GDP-mannose pyrophosphatase from the Bacteroidota/Chlorobiota group poses a mixed chemical problem at the site considered here. Nonpolar side chains on its strands lie beside aromatic rings on its last helix, with polar loops and a charged chain end around them. A binder has to cover the greasy part while leaving the polar groups with either water or a hydrogen-bond partner.

Target sequence: MKSSWKKLSTEILHRNNWWSYFIDRFNGVGNDISKTREYHYVHTNGSSLIIPVNNDGKIILVKQYRYLNKKFSIEFPCGGVKDDHTFIETADLELQEETKFKSSQLIKIGGFNPFNGVTDEICNVFIATKLSDSFLESDDTEELEVHFYYPDEINQLISSGEIWDGMTIAAWGIAKDYFQLK

Starting design, a 72-residue helical minibinder: MTDEEIRARYERNKAEAEAVAREFAEAGDEENRSDAEGLIGMVEQQLRTGVQSPERAARALRVVPDVMRRRQ

Here is the predicted structure of the unmutated complex.
Amino acid sequence: MKSSWKKLSTEILHRNNWWSYFIDRFNGVGNDISKTREYHYVHTNGSSLIIPVNNDGKIILVKQYRYLNKKFSIEFPCGGVKDDHTFIETADLELQEETKFKSSQLIKIGGFNPFNGVTDEICNVFIATKLSDSFLESDDTEELEVHFYYPDEINQLISSGEIWDGMTIAAWGIAKDYFQLK
Amino acid sequence: MTDEEIRARYERNKAEAEAVAREFAEAGDEENRSDAEGLIGMVEQQLRTGVQSPERAARALRVVPDVMRRRQ
Repeated sequence: MKSSWKKLSTEILHRNNWWSYFIDRFNGVGNDISKTREYHYVHTNGSSLIIPVNNDGKIILVKQYRYLNKKFSIEFPCGGVKDDHTFIETADLELQEETKFKSSQLIKIGGFNPFNGVTDEICNVFIATKLSDSFLESDDTEELEVHFYYPDEINQLISSGEIWDGMTIAAWGIAKDYFQLK
Repeated sequence: MTDEEIRARYERNKAEAEAVAREFAEAGDEENRSDAEGLIGMVEQQLRTGVQSPERAARALRVVPDVMRRRQ
């Protein structure tokens, strides 16, 4: 909030298992002392997104059906952070659950807000190396297909629109200099 | 650029990236040291497997100090 506003309260208008709807309320200060303002937003605990690089130098993405747009989407593995987990713990678990690979080296390379006008969510981006098979049994991996691409192929899939997930495109924008074509 | 010049750039950029990892080690920052070493290791694997040319690997190694020193 700009220095001309004083936050008075936060109210939770709705909560579900994945996010909450908040309103922050403010009064003005100084020349704006008589003004009021609200900010409506989606609150989350954040998310972790994983760019898994296998021993052959291919990158692992998942293909899943996205209900809201009613189409399949090719994406980096990603999941929301639960109250009792850190970003890196989330990255480790989501990688295993979505791809059936585990990593002995997760490297944090950056982060982004997926929709900064609407949510306070920060997504942390990890490169995962030293992959091996995971036997972690978890619940909701039906309909995920695991796909392997060289970095050049990912660039092509983004350019063609086959990759249309904004979080995947943003994460690749952070990561791609490590996989530079020229 | 000749193969010799590319190799020299690669070794120079690798040395700089390794220096960043040592800076974190000297500061007792194990998490960032591990991240820096992981990035170096990843680039080396890409070169070894042929995913990256030597010239592209040299440029990728240059990114490591640029990114990691911001964490200091």

Nothing here is measured: every structure and every effect on binding is predicted.

At the start, binder helix 2 lays D35, L39, M42 and Q46 across target I107, I127, T129, Y178 and F179. Helix 3 meets target Y178 through A60 and V63, and the loop between these helices contributes V51 and Q52. Each design makes one mutation in the baseline, meaning the best binder so far.

## Design 1: L39→G

Compared with the baseline, the binder carrying L39→G shows a large loss of predicted affinity. L39 on helix 2 rests against target I107 and Y178, bridging a strand and a helix. With glycine, the binder cannot be placed reliably on the target. Losing that hydrophobic bridge is a likely cause, and glycine may also loosen the helix. Leucine stays.

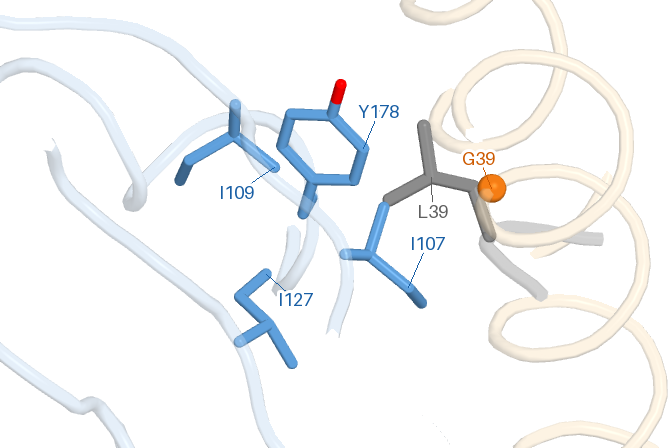
L39→G, with the old side chain in gray, the new residue in orange, and target I107, I109, I127 and Y178 in blue. Dashes in these pictures mark polar contacts in a single prediction; the text goes by what most predictions agree on, which may be fewer bonds.

## Design 2: V51→N

Incorporating V51→N is expected to reduce affinity. The loop valine sits against target G57, whereas asparagine meets target Y150. New hydrogen bonds appear elsewhere, from binder S34, Q45 and R56, but binder V63 loses target D177 and Y178. The added polar contacts apparently fail to pay for the lost packing, so valine is kept.

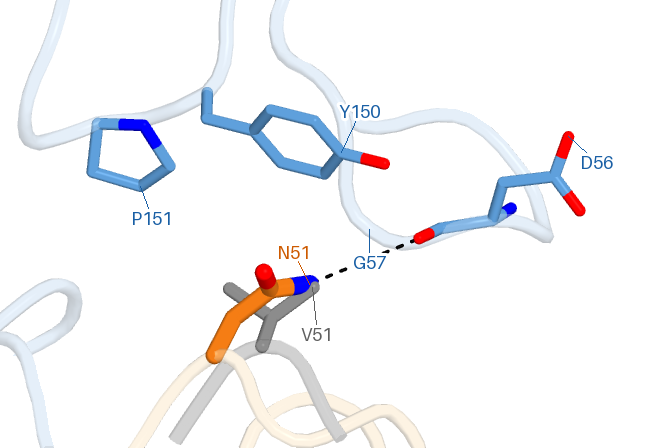
V51→N beside target D56, G57, Y150 and P151.

## Design 3: M68→F

M68→F is a predicted improvement on the baseline. M68 on helix 3 has no consistent target contact, and phenylalanine only grazes target K108 and Y178. Meanwhile, binder R71 moves its hydrogen bond from the backbone of target K108 to that of I109, and binder M42 loses Y178. The stiffer ring may help fill the interface edge, though such light contacts hardly explain the gain. F68 is carried forward.

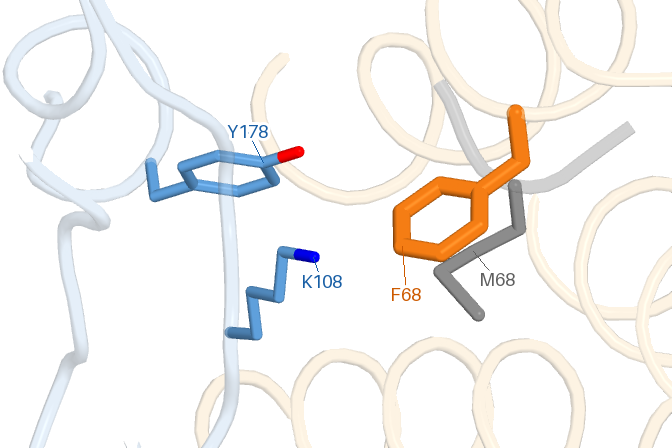
M68→F with target K108 and Y178.

## Design 4: Q46→F

Modelling suggests that Q46→F hinders recognition of the target. Q46 on helix 2 brushes target V53, Y178 and F179. Phenylalanine presses more closely on V53 and F179, but binder V51 comes away from target G57. The ring may be making room for itself at the neighbouring loop's expense, so closer local packing can be misleading. Q46 remains.

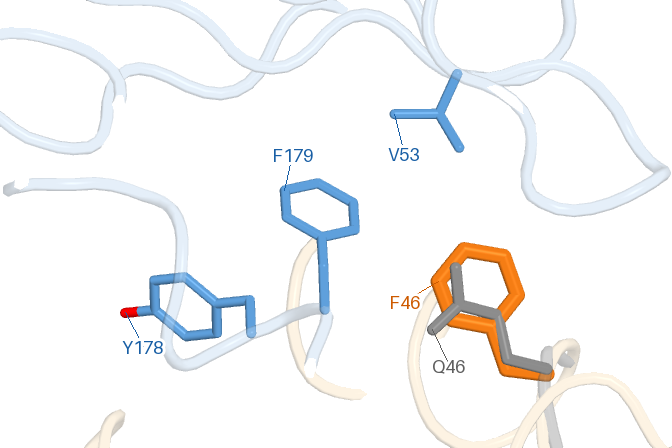
Q46→F near target V53, Y178 and F179.

## Design 5: R59→L

With R59→L on the binder, predicted binding is down from the baseline. R59 on helix 3 lies against target Q180 and hydrogen-bonds to it. Leucine cannot make that bond and contacts target L181 instead. A purely nonpolar side chain may be a poor match for the largely polar target tail. Arginine is retained.

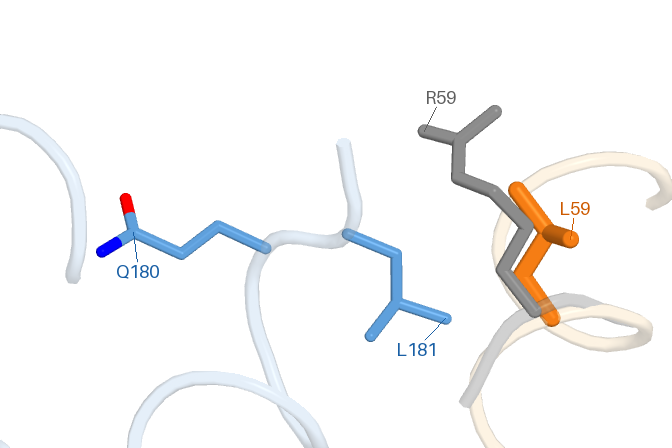
R59→L with target Q180 and L181.

## Design 6: G38→Q

The G38→Q form is predicted to perform far worse than the baseline. G38 on helix 2 just reaches target Q105 and I107, and glutamine leaves no trustworthy bound arrangement. The helix probably passes too near the strand to fit a long side chain here. A residue with little contact can still matter by being small, and G38 stays.

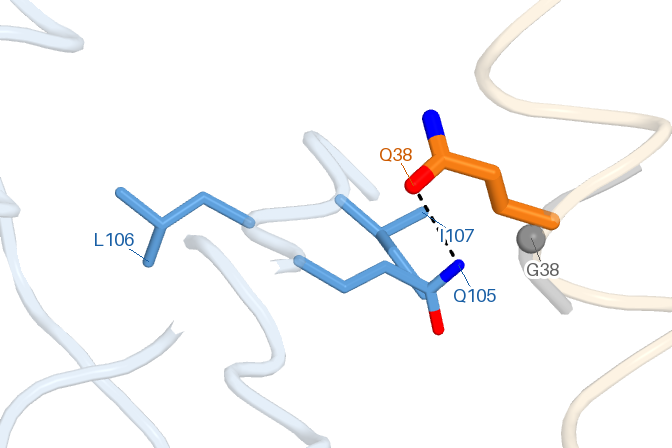
G38→Q beside target Q105, L106 and I107.

## Design 7: V51→A

Relative to the baseline, the binder carrying V51→A shows essentially no change in computed affinity. Valine's firm contact with target G57 becomes a light touch on D56 and G57. Alanine still faces the same target loop, which suggests that valine's full bulk is dispensable. Without a gain, the mutation is not adopted.

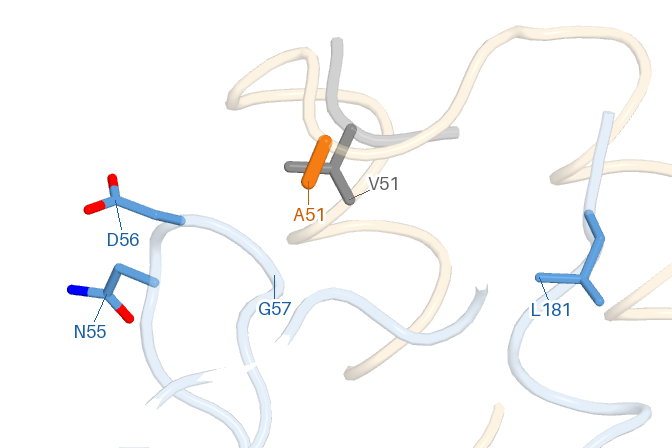
V51→A with target N55, D56, G57 and L181.

## Design 8: R56→Y

Incorporating R56→Y is predicted to leave affinity about the same. In this baseline, R56 on helix 3 runs along target Q180, L181 and K182, hydrogen-bonding to the backbone of the latter two. Tyrosine covers the same residues and keeps the bond to K182. Another large hydrogen-bond donor seems an adequate substitute, but the baseline keeps arginine.

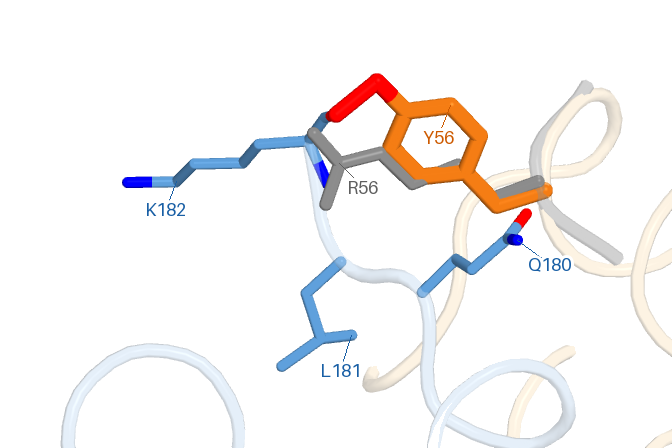
R56→Y alongside target Q180, L181 and K182.

## Design 9: I6→Y

For I6→Y, the prediction is no real change from the baseline. Position 6 is on helix 1, and neither residue makes lasting contact with the target. Binder Q45 gains a hydrogen bond to the backbone of target N55, without evident benefit. I6 stays.

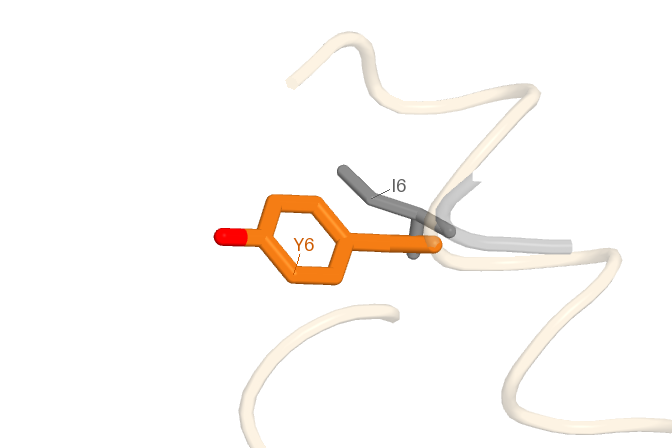
I6→Y, with no target residue close enough to draw.

## Design 10: V67→T

Modelling suggests that V67→T enhances recognition of the target. V67 on helix 3 only skims target Y178, while threonine hydrogen-bonds to it and nestles against target I109. Binder M42 regains its contact with Y178, and binder V64 joins it. Threonine is nearly valine's shape, with a hydroxyl replacing a methyl, so it plausibly gives the tyrosine a polar partner without crowding. T67 joins F68 in the baseline.

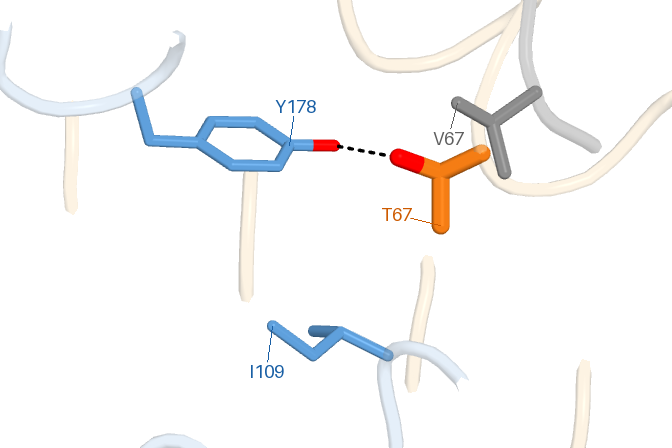
V67→T with target I109 and Y178.

## Design 11: A60→G

With A60→G, computed binding falls far below the baseline. The methyl group of A60 on helix 3 sits against target Y178, and without it no dependable complex emerges. Glycine removes that contact and is also a much poorer helix former than alanine. Either effect could be responsible. Alanine is kept.

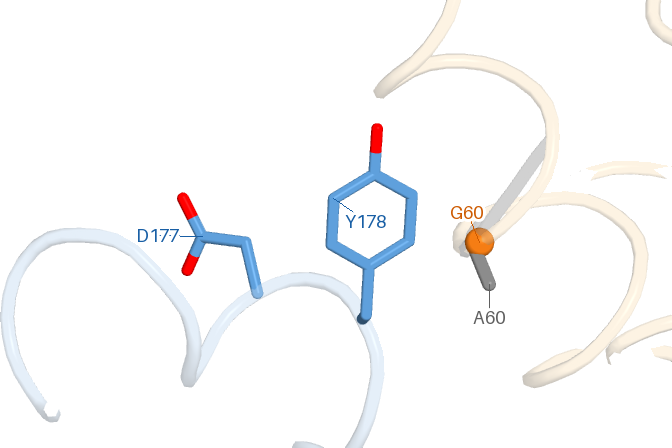
A60→G laid onto the earlier design's pose, with target D177 and Y178.

## Design 12: D35→N

The D35→N form is expected to perform on a par with the baseline. At this helix 2 position, both residues contact target I107 and K108 and hydrogen-bond to the K108 backbone. Despite the nearby lysine, shape and hydrogen bonding seem to count for more than negative charge. D35 remains.

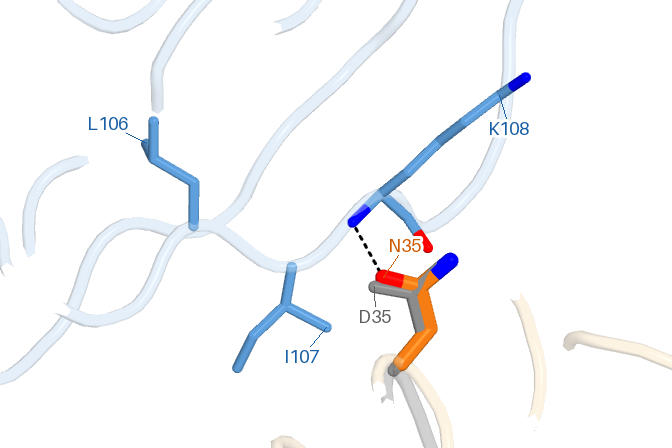
D35→N beside target L106, I107 and K108.

## Design 13: Q45→H

Compared with the baseline, the binder carrying Q45→H shows about the same predicted affinity. Glutamine and histidine on helix 2 each make only glancing contact with target N55, so this polar swap appears to have little to alter. It is not carried forward.

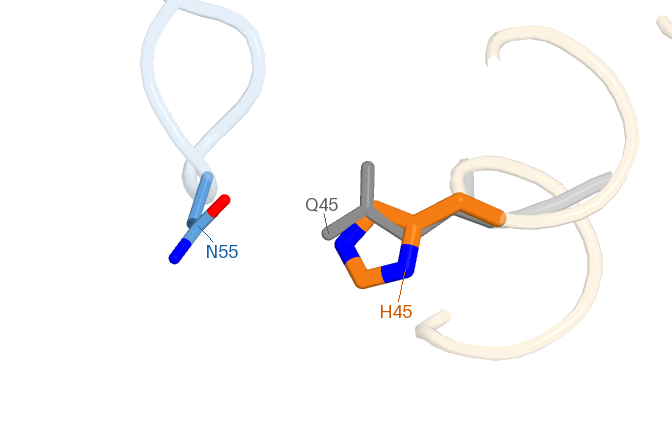
Q45→H near target N55.

## Design 14: R56→E

Incorporating R56→E is predicted to reduce affinity. R56 now leans on target L181, whereas glutamate contacts Q180. On helix 2, binder Q45 and Q46 gain hydrogen bonds to the target backbone at N54 and G57, and Q46 meets F179. On helix 3, however, V64 loses target Y178 and T67 loses I109. The shorter, acidic side chain may suit the target's tail poorly and shift helix 3 off its hydrophobic partners. R56 stays.

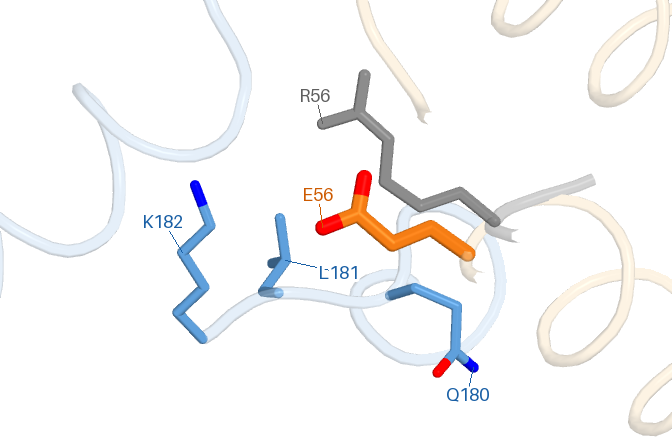
R56→E with target Q180, L181 and K182.

## Design 15: V51→R

V51→R is a large predicted regression from the baseline. Valine lies against target D56 and G57, but arginine goes to Y150, as asparagine does. Binder Q52 loses its hydrogen bond to the target Y178 backbone, while binder V64 and T67 lose their packing against Y178 and I109, respectively. The long, charged side chain seems to displace the loop and unsettle helix 3. Valine is retained.

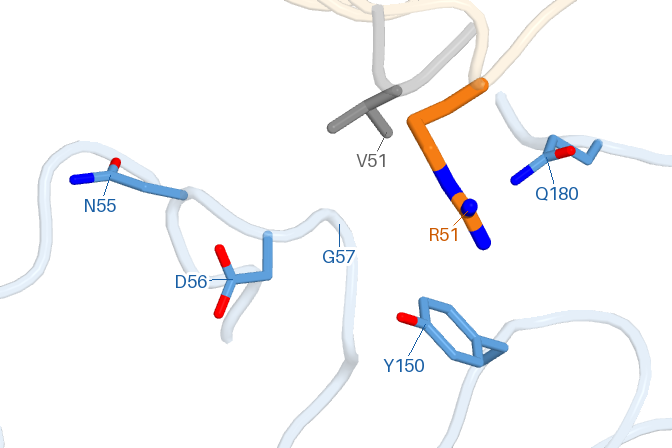
V51→R among target N55, D56, G57, Y150 and Q180.

## Design 16: R59→E

Modelling suggests that R59→E has little effect on recognition of the target. In this baseline R59 contacts target K182, while glutamate finds no regular partner. Arginine's contact therefore looks dispensable. The leucine result may reflect lost polarity more than a lost bond, although the two baselines differ. R59 stays.

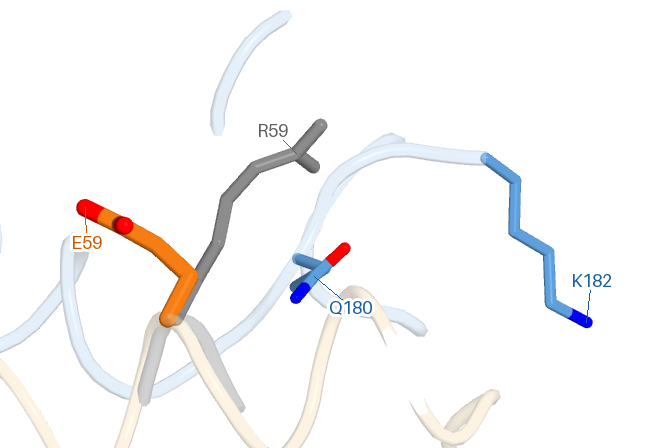
R59→E near target Q180 and K182.

## The resulting binder and what the target wants

The best design carries M68→F and V67→T. It is predicted to bind far better than the start, with a confidently modelled interface.

Final sequence: MTDEEIRARYERNKAEAEAVAREFAEAGDEENRSDAEGLIGMVEQQLRTGVQSPERAARALRVVPDTFRRRQ

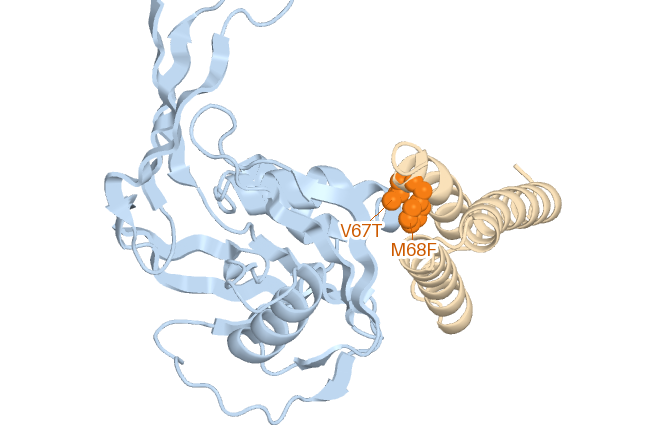
The final complex, with the target in pale blue, the binder in pale orange, and the changed side chains T67 and F68 as orange spheres.

The predictions favor a binder that surrounds target Y178 and covers the adjacent I107 and I109. Binder L39, M42, A60, V63 and V64 supply that nonpolar surface, although only L39 and A60 are tested by mutation. At its edge, the preferred residues are a small hydroxyl-bearing one at 67 and, for less clear reasons, phenylalanine at 68. Binder D35 and Q52 add hydrogen bonds to the target backbone, and a neutral amide serves equally well at 35.

Around the rim of the binder's contact face, the predictions favor a small nonpolar residue at 51, a large hydrogen-bond donor at 56, and a polar side chain of either charge at 59. Positions 6 and 45 tolerate the swaps tried. The changes to avoid are glycine at 39 or 60, a long side chain at 38, phenylalanine at 46, asparagine or arginine at 51, glutamate at 56 and leucine at 59. Extra hydrogen bonds at the rim look like a poor trade when they cost packing around target Y178.